# Fitting a minibinder to a nonpolar helical surface

How does a small protein grip a surface that offers few charges or hydrogen bonds? This site, on a putative ArsR family transcriptional regulator from Rhodospirillales, is largely helical and rich in alanine, with aromatic rings among the small side chains. A binder has to cover those nonpolar groups without crowding them or stranding polar atoms away from water.

Target sequence: MEYEPTDLFAVLADLTRLRCLTLLAKEPSLCVCHLVDAMREPQPKLSKHLGVLREMGLVADERKAQWVHYSLKTDLPAWVRAALDAAFEGTNKQQPYADDAKRLKARLSPSCDKAA

Starting binder, 64 residues: VNWRLLRDIADRAYDYIDRQLREAERSGSSSEEVRELRKILDALEELIEYFQEKIEREEREENQ

Folding the sequences together gives this model.
Amino acid sequence: MEYEPTDLFAVLADLTRLRCLTLLAKEPSLCVCHLVDAMREPQPKLSKHLGVLREMGLVADERKAQWVHYSLKTDLPAWVRAALDAAFEGTNKQQPYADDAKRLKARLSPSCDKAA
Amino acid sequence: VNWRLLRDIADRAYDYIDRQLREAERSGSSSEEVRELRKILDALEELIEYFQEKIEREEREENQ
Repeated sequence: MEYEPTDLFAVLADLTRLRCLTLLAKEPSLCVCHLVDAMREPQPKLSKHLGVLREMGLVADERKAQWVHYSLKTDLPAWVRAALDAAFEGTNKQQPYADDAKRLKARLSPSCDKAA
Repeated sequence: VNWRLLRDIADRAYDYIDRQLREAERSGSSSEEVRELRKILDALEELIEYFQEKIEREEREENQ
């Protein structure tokens, strides 16, 4: 997968996609339902943006049972990884990313299914 | 659009590629590798300039 810088940055310039990437950086993989709950965004909107990220080569998808899971690709060129790391350093300190991360952590807690 | 974040991302990528280019030149890497690194660096320079102009435009609009 070749990464043209202008295409990469066009993808990164979208708030929703950057929120998705930031959350995906925090876990080995996430189901789309986790992203919906954390971001409070409709699933059709997120699925569309996740498709763009997959087409760009930044995320991979995998069907696990009846759910699609997404993860950051691990075979990225080092400079693309450096760009993503810089993005996460910036987003982790700002809204709406900080609230997204709090909601994700709460959603993934060991007892979230039991309303603990 | 968060232009400052995009500029910061591009700056970090630029610094990484610049270091790789200097390493490649020092080690006598192939001319193809050097050209590819230079191509990426040039594109990042253009992006940084674009983002910087957007930041400056926002600052002028906020100050008026």

The structures are models, and every effect on binding is a computational judgment of the modelled interface, not a measurement.

The binder's first helix runs past target Phe9 and along the stretch from target Ala78 to Gly90. Its second helix meets target Pro5, Thr6, Phe9 and Trp79. Two polar links accompany this packing: binder Asn2 hydrogen-bonds to target Gln94, and binder Arg12 forms a salt bridge with target Glu89.

Substitutions always refer to the binder. Each mutant is made from, and compared with, the baseline, meaning the best design so far.

## 1. Position 43

The p.Ala43Met mutant is a poorer predicted binder than the baseline. Ala43, in the second helix, rests its methyl group against target Pro5. With methionine there, the complex has no reliable modelled arrangement, so new contacts cannot be read from it. A long side chain may simply need more room than this close approach allows.

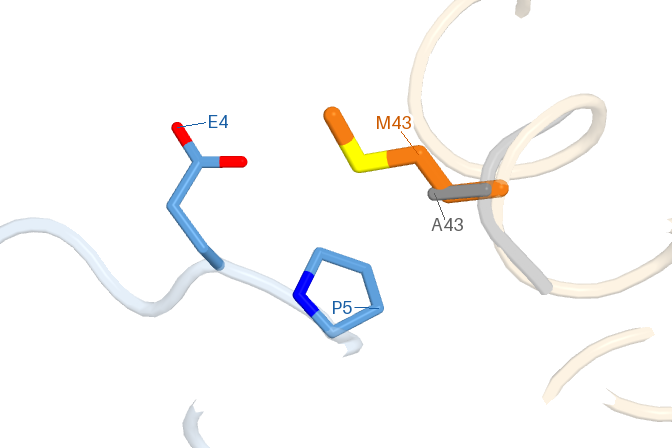
The p.Ala43Met substitution near target Glu4 and Pro5, with the old side chain in gray, the new one in orange and target residues in blue. These views use one predicted model apiece and draw its polar contacts as dashes; the discussion ignores those that don't recur across predictions.

## 2. Position 36

The p.Glu36Trp substitution is predicted to impair binding severely. Glu36, in the second helix, lies close to target Glu2, and removing one of two neighboring negative charges could in principle relieve repulsion. Yet the mutant cannot be placed on the target with confidence. The contacts do not explain why, though a large indole ring changes much more than charge.

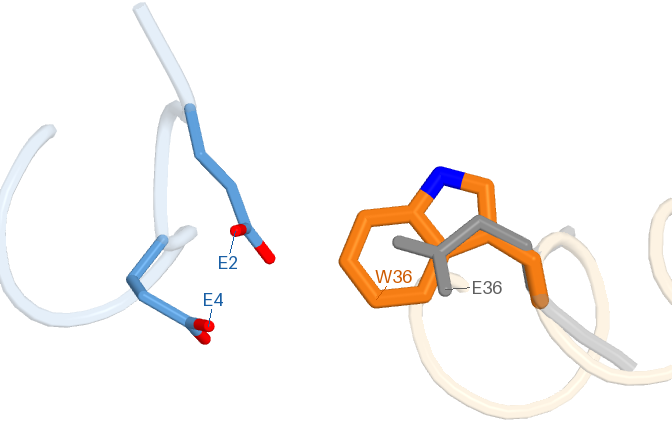
The p.Glu36Trp mutant laid onto the baseline pose, near target Glu2 and Glu4.

## 3. Position 47

With p.Leu47Met, the binder underperforms in silico. Leu47 reaches from the second helix to target Pro5, Thr6 and Phe9, whereas the methionine version leaves the docking uncertain. The two side chains are similar in size and both are hydrophobic, so leucine's branched, less flexible shape is probably what suits this spot.

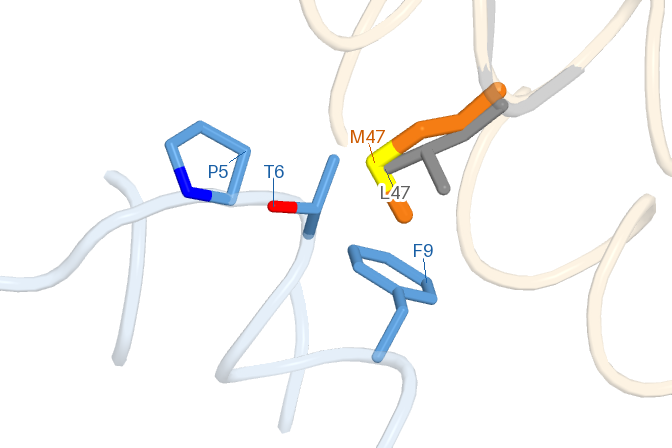
The p.Leu47Met substitution beside target Pro5, Thr6 and Phe9.

## 4. Positions 6 and 40

The pair p.Leu6Ile/p.Ile40Glu is computed to be unfavorable. In the baseline, Leu6 of the first helix touches target Leu12 and Ala13, and Ile40 of the second lies against target Trp79. The mutant yields no dependable binding geometry. Isoleucine moves a branch closer to the backbone, while glutamate brings a charge to a nonpolar contact. Either or both could be responsible.

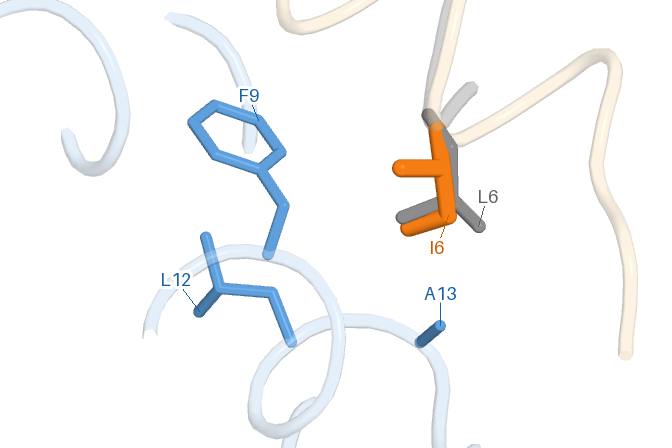
The p.Leu6Ile substitution of this double mutant, with target Phe9, Leu12 and Ala13.

## 5. Position 51

The p.Phe51Val mutant is a much poorer predicted binder. Phe51, in the second helix, meets target Phe9 ring to ring, and with valine the model no longer settles on a convincing complex. Valine is hydrophobic too, but it probably lacks the reach and broad face needed to cover the target's ring.

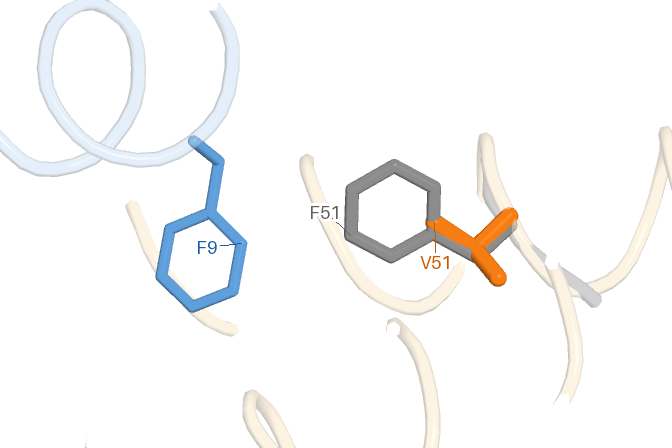
The p.Phe51Val mutant overlaid on the baseline pose, beside target Phe9.

## 6. Position 6

Introducing p.Leu6Tyr is computed to be highly unfavorable. Leucine's contact with target Leu12 and Ala13 gives way to a complex of doubtful geometry. Tyrosine is longer and more rigid, and ends in a polar hydroxyl. Together with mutant 4, this suggests a site particular about shape, although only tyrosine is tested here alone.

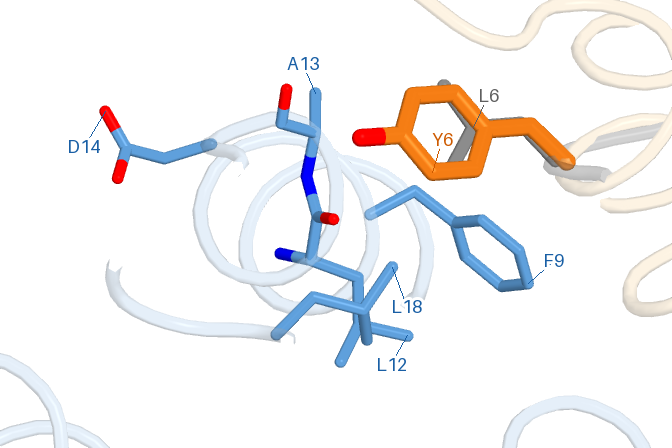
The p.Leu6Tyr mutant superimposed on the baseline pose, among target Phe9, Leu12, Ala13, Asp14 and Leu18.

## 7. Positions 10 and 39

The p.Ala10Tyr/p.Lys39Arg mutant underperforms badly in silico. Ala10, in the first helix, sits against target Phe9, while Lys39, in the second, makes no consistent contact with the target. No trustworthy placement emerges for the mutant. Crowding by tyrosine seems a likelier cause than an exchange of positive residues, but this pair cannot separate the two.

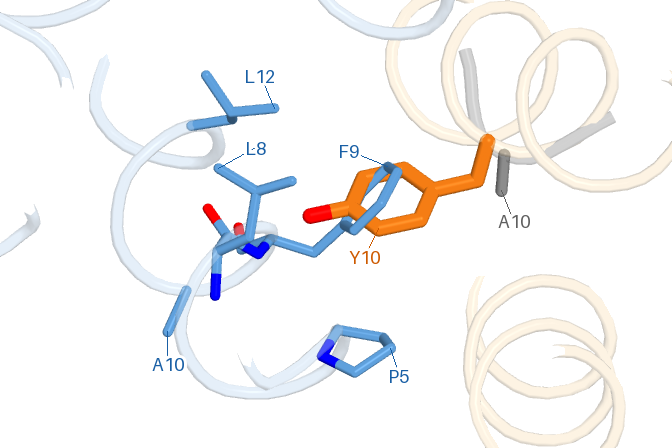
The p.Ala10Tyr substitution of this double mutant, laid onto the baseline pose near target Pro5, Leu8, Phe9 and Leu12.

## 8. Position 10

On its own, p.Ala10Leu is predicted to impair binding greatly. Alanine's methyl group touches target Phe9, and leucine leaves the binder's position unresolved. Since leucine adds neither charge nor polarity, size is the probable problem. A small residue may be what lets the first helix approach the target's ring so closely.

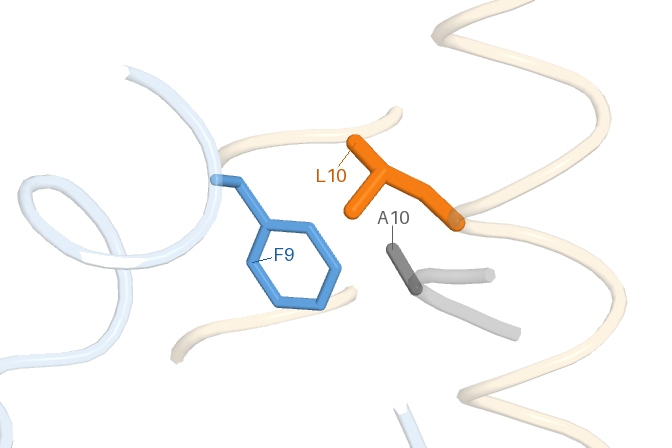
The p.Ala10Leu substitution next to target Phe9.

## 9. Positions 10 and 44

Combining p.Ala10Tyr/p.Leu44Val gives a far poorer predicted binder. Ala10 and Leu44 contact target Phe9 from different helices, and the mutant has no well-supported bound structure. Enlarging one side chain while shrinking another can sometimes preserve packing, but there is no sign of such compensation here. Valine's own effect remains unknown.

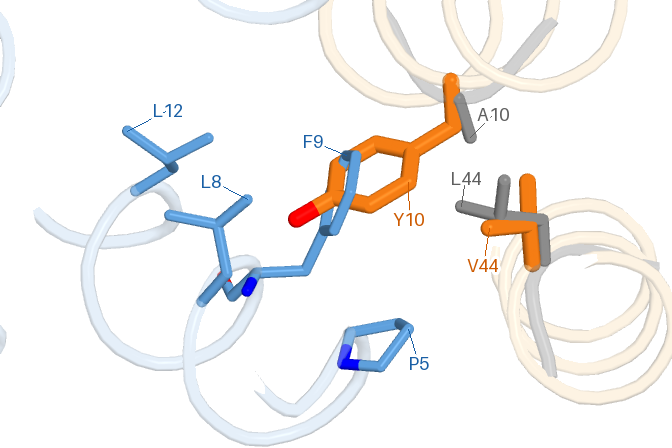
The p.Ala10Tyr/p.Leu44Val mutant overlaid on the baseline pose, with target Pro5, Leu8, Phe9 and Leu12.

## 10. Positions 9 and 10

The p.Ile9Gln/p.Ala10Phe pair is computed to be strongly unfavorable. Binder Ile9, in the first helix, bridges target Phe9, Ala83 and Ala87, and binder Ala10 adjoins the same ring. With both replaced, the docking is unreliable. Glutamine puts an amide among nonpolar groups and phenylalanine adds bulk, so the blame cannot be assigned. Still, every enlargement of Ala10 so far accompanies a large predicted loss.

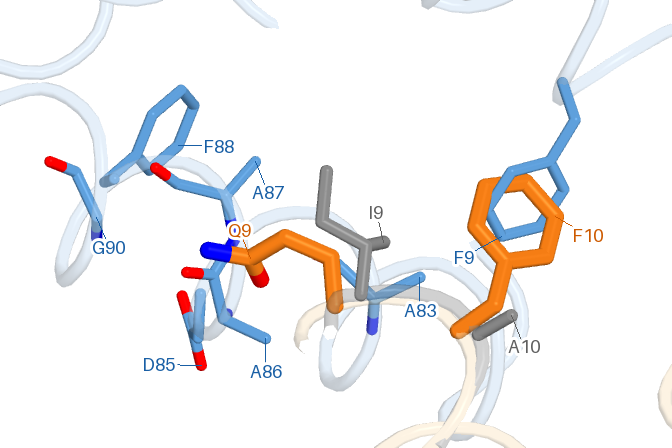
The p.Ile9Gln/p.Ala10Phe mutant placed on the baseline pose, near target Phe9, Ala83, Ala86, Ala87 and Gly90.

## 11. Position 16

The p.Tyr16Phe mutant is a much better predicted binder and becomes the baseline. Both rings, projecting from the first helix, lie against target Ala78, Trp79 and Ala82, so the contacts alone do not explain the gain. The chemical difference is a single hydroxyl. That group is costly to shield from water without a hydrogen-bonding partner, and phenylalanine may keep the packing while avoiding the cost.

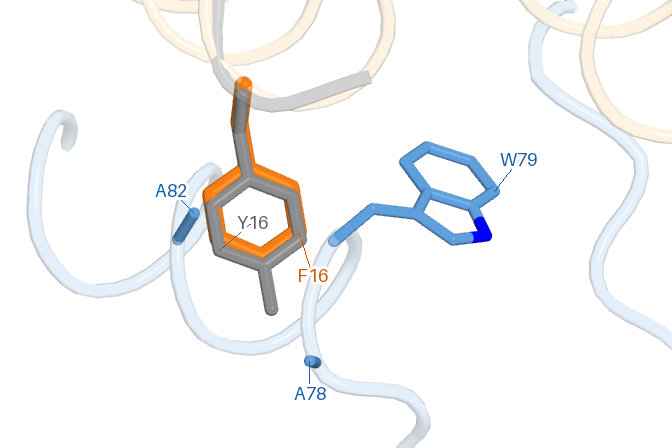
The p.Tyr16Phe substitution against target Ala78, Trp79 and Ala82.

## 12. Position 17

Adding p.Ile17Asp to the new baseline is predicted to impair binding sharply. Ile17, in the first helix, helps cover target Trp79, and the aspartate mutant finds no credible fit. A short, charged side chain probably gives up nonpolar contact while being poorly hydrated beside the indole. Aspartate also tends to weaken helices.

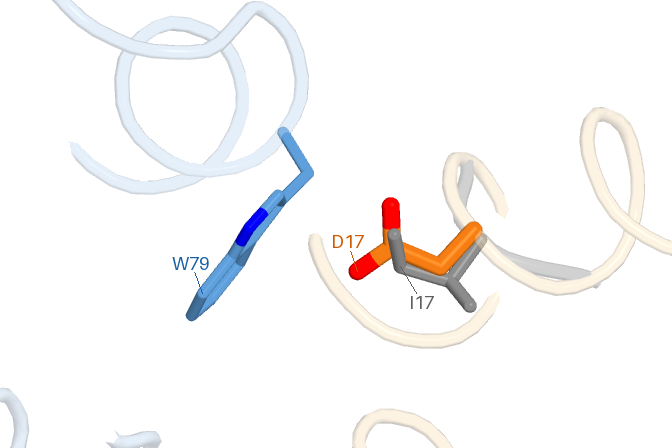
The p.Ile17Asp mutant laid onto the baseline pose, beside target Trp79.

## 13. Position 44

With p.Leu44Ser, the design underperforms by a wide margin in silico. Leu44 is part of the second helix's hydrophobic contact with target Phe9, and serine leaves the bound arrangement in doubt. Being small and polar, it probably opens a gap beside the ring and may also loosen the binder's own packing.

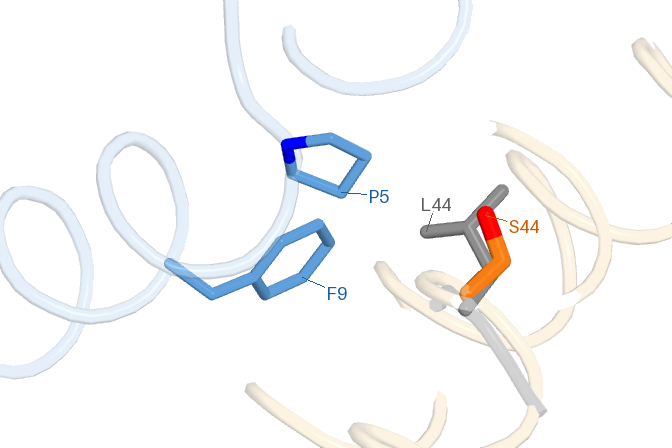
The p.Leu44Ser mutant superimposed on the baseline pose, near target Pro5 and Phe9.

## 14. Positions 13 and 62

The p.Ala13Thr/p.Glu62Ala mutant outperforms the baseline in silico, and both substitutions are carried forward. Thr13, in the first helix, keeps alanine's contact with target Ala83 and may fill the space a little more fully. Position 62, near the end of the second helix, has no steady contact with the target as either residue. Threonine is the more direct explanation, but neither substitution is tested alone.

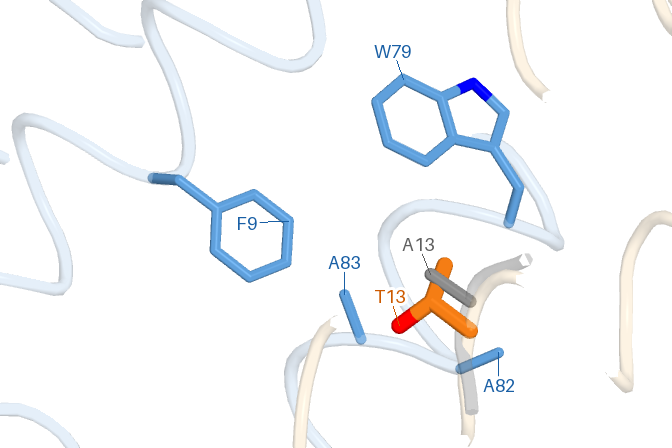
The p.Ala13Thr substitution of this double mutant, with target Phe9, Trp79, Ala82 and Ala83.

## 15. Position 5

The p.Leu5His substitution is computed to be very unfavorable. Leu5, early in the first helix, lies over target Gly90, and the histidine mutant cannot be docked with any certainty. Glycine has no side chain, so it leaves the target's helix open to a close approach. Leucine probably covers that patch better than a flat, polar imidazole can.

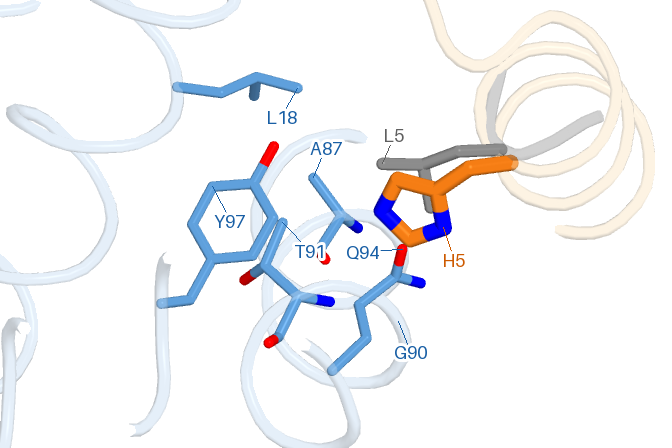
The p.Leu5His mutant overlaid on the baseline pose, among target Leu18, Ala87, Gly90, Thr91, Gln94 and Tyr97.

## 16. Position 44

The p.Leu44Trp mutant is a far poorer predicted binder. Leucine's contact with target Phe9 is replaced by an interface too uncertain to interpret. Tryptophan offers ample nonpolar surface, but it may not fit. Serine also fares badly here, as does valine in a double mutant, which suggests a space suited to a hydrophobic side chain of about leucine's size.

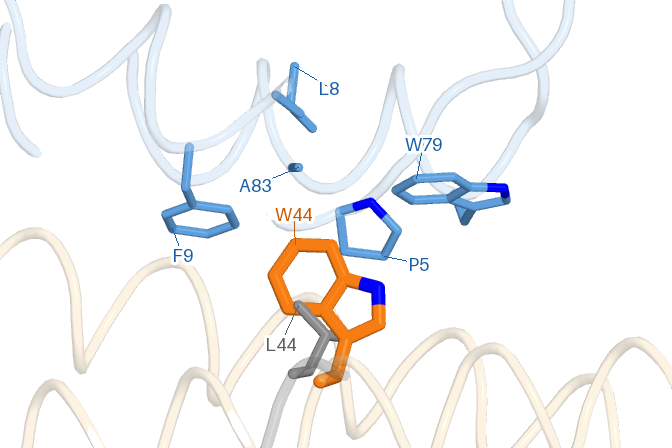
The p.Leu44Trp substitution among target Pro5, Leu8, Phe9, Trp79 and Ala83.

## 17. Position 9

The p.Ile9Tyr substitution is predicted to impair binding heavily. In the current baseline, Ile9 nestles among target Phe9, Ala83, Ala86 and Ala87, while tyrosine gives no secure placement. Its long ring may hold the helices apart. Like the glutamine in mutant 10, it also brings a polar group to surroundings that appear to suit a compact hydrocarbon.

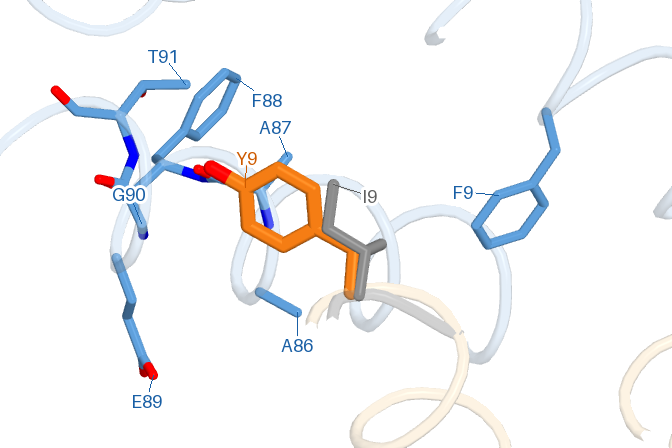
The p.Ile9Tyr mutant placed on the baseline pose, near target Phe9, Ala86, Ala87, Glu89 and Gly90.

## 18. Position 40

The p.Ile40Leu substitution is predicted to improve binding and joins the baseline. Ile40 touches target Trp79, whereas Leu40 reaches both Trp79 and Pro5. One turn along the helix, binder Leu44 also gains a contact with target Pro5. Leucine is an isomer of isoleucine, so moving the branch outward seems to improve the fit with no added bulk. Unlike the glutamate in mutant 4, it keeps this contact nonpolar.

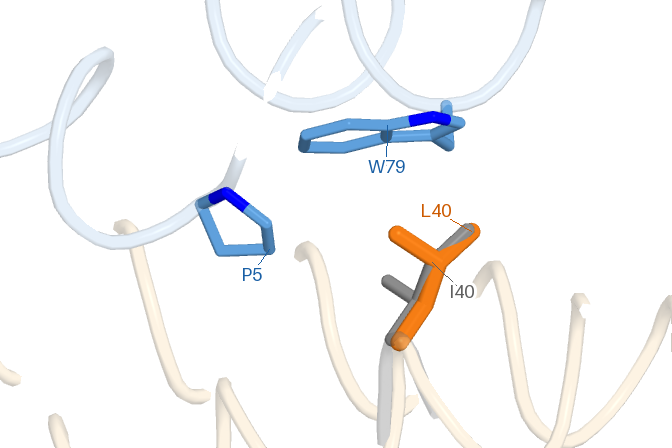
The p.Ile40Leu substitution with target Pro5 and Trp79.

## 19. Position 1

The p.Val1Lys mutant performs about the same in silico, so the baseline keeps valine. In the N-terminal loop, Val1 only grazes target Ala13, while Lys1 rests against it. The fuller contact brings no clear predicted benefit, perhaps because a flexible chain end contributes little to holding the complex together.

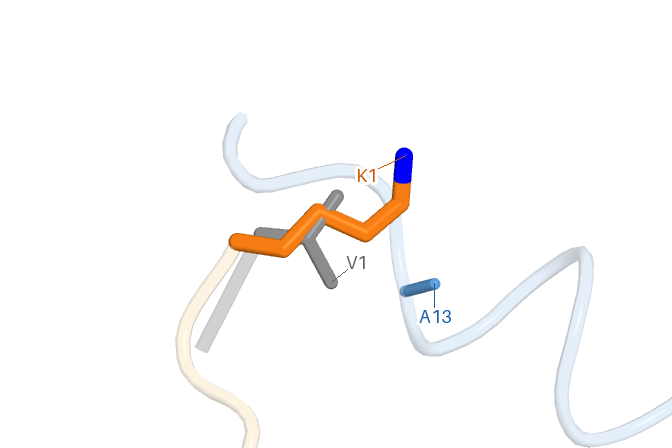
The p.Val1Lys substitution beside target Ala13.

## The resulting design

The best design is mutant 18, which carries p.Ala13Thr/p.Tyr16Phe/p.Ile40Leu/p.Glu62Ala. It is a much better predicted binder than the starting sequence, and its interface is modelled with confidence.

Final binder: VNWRLLRDIADRTYDFIDRQLREAERSGSSSEEVRELRKLLDALEELIEYFQEKIEREEREANQ

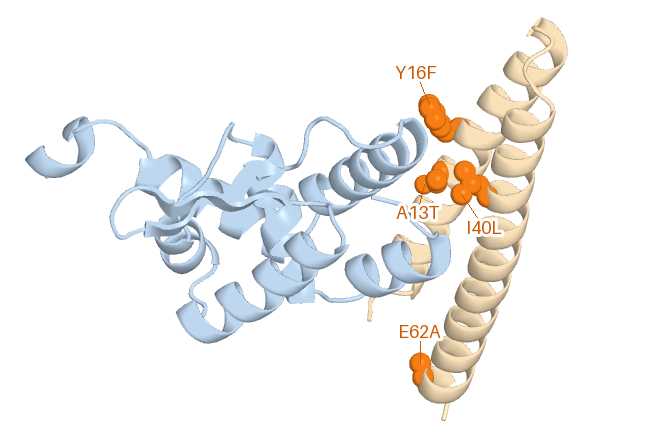
The final complex, with the target in pale blue, the binder in pale orange and side chains that differ from the start as orange spheres.

## What this target wants from a binder

The predictions favor a closely fitted, nonpolar covering for target Phe9. On the binder, this means compact Ile9, small Ala10, medium-sized Leu44 and Leu47, and aromatic Phe51. Around target Trp79, they favor a ring without a hydroxyl at position 16, hydrophobic isoleucine at 17 and leucine at 40. Leu40 also joins Ala43, Leu44 and Leu47 in covering target Pro5.

Binder Leu5 and Leu6 extend the packing to target Gly90, Leu12 and Ala13. Thr13 fits against target Ala83, though its predicted benefit is seen only together with Ala62. The polar links from binder Asn2 to target Gln94 and from binder Arg12 to target Glu89 persist, but no mutant tests them.

The predictions argue against extra bulk at binder positions 6, 9, 10, 43 and 44, against shrinking 44 or 51, and against polar or charged replacements at 5, 17 and 44. Tryptophan is also disfavored at 36, even though it removes a like-charge pairing. Overall, they favor keeping the nonpolar contacts and refining them by as little as one hydroxyl or the position of one branch.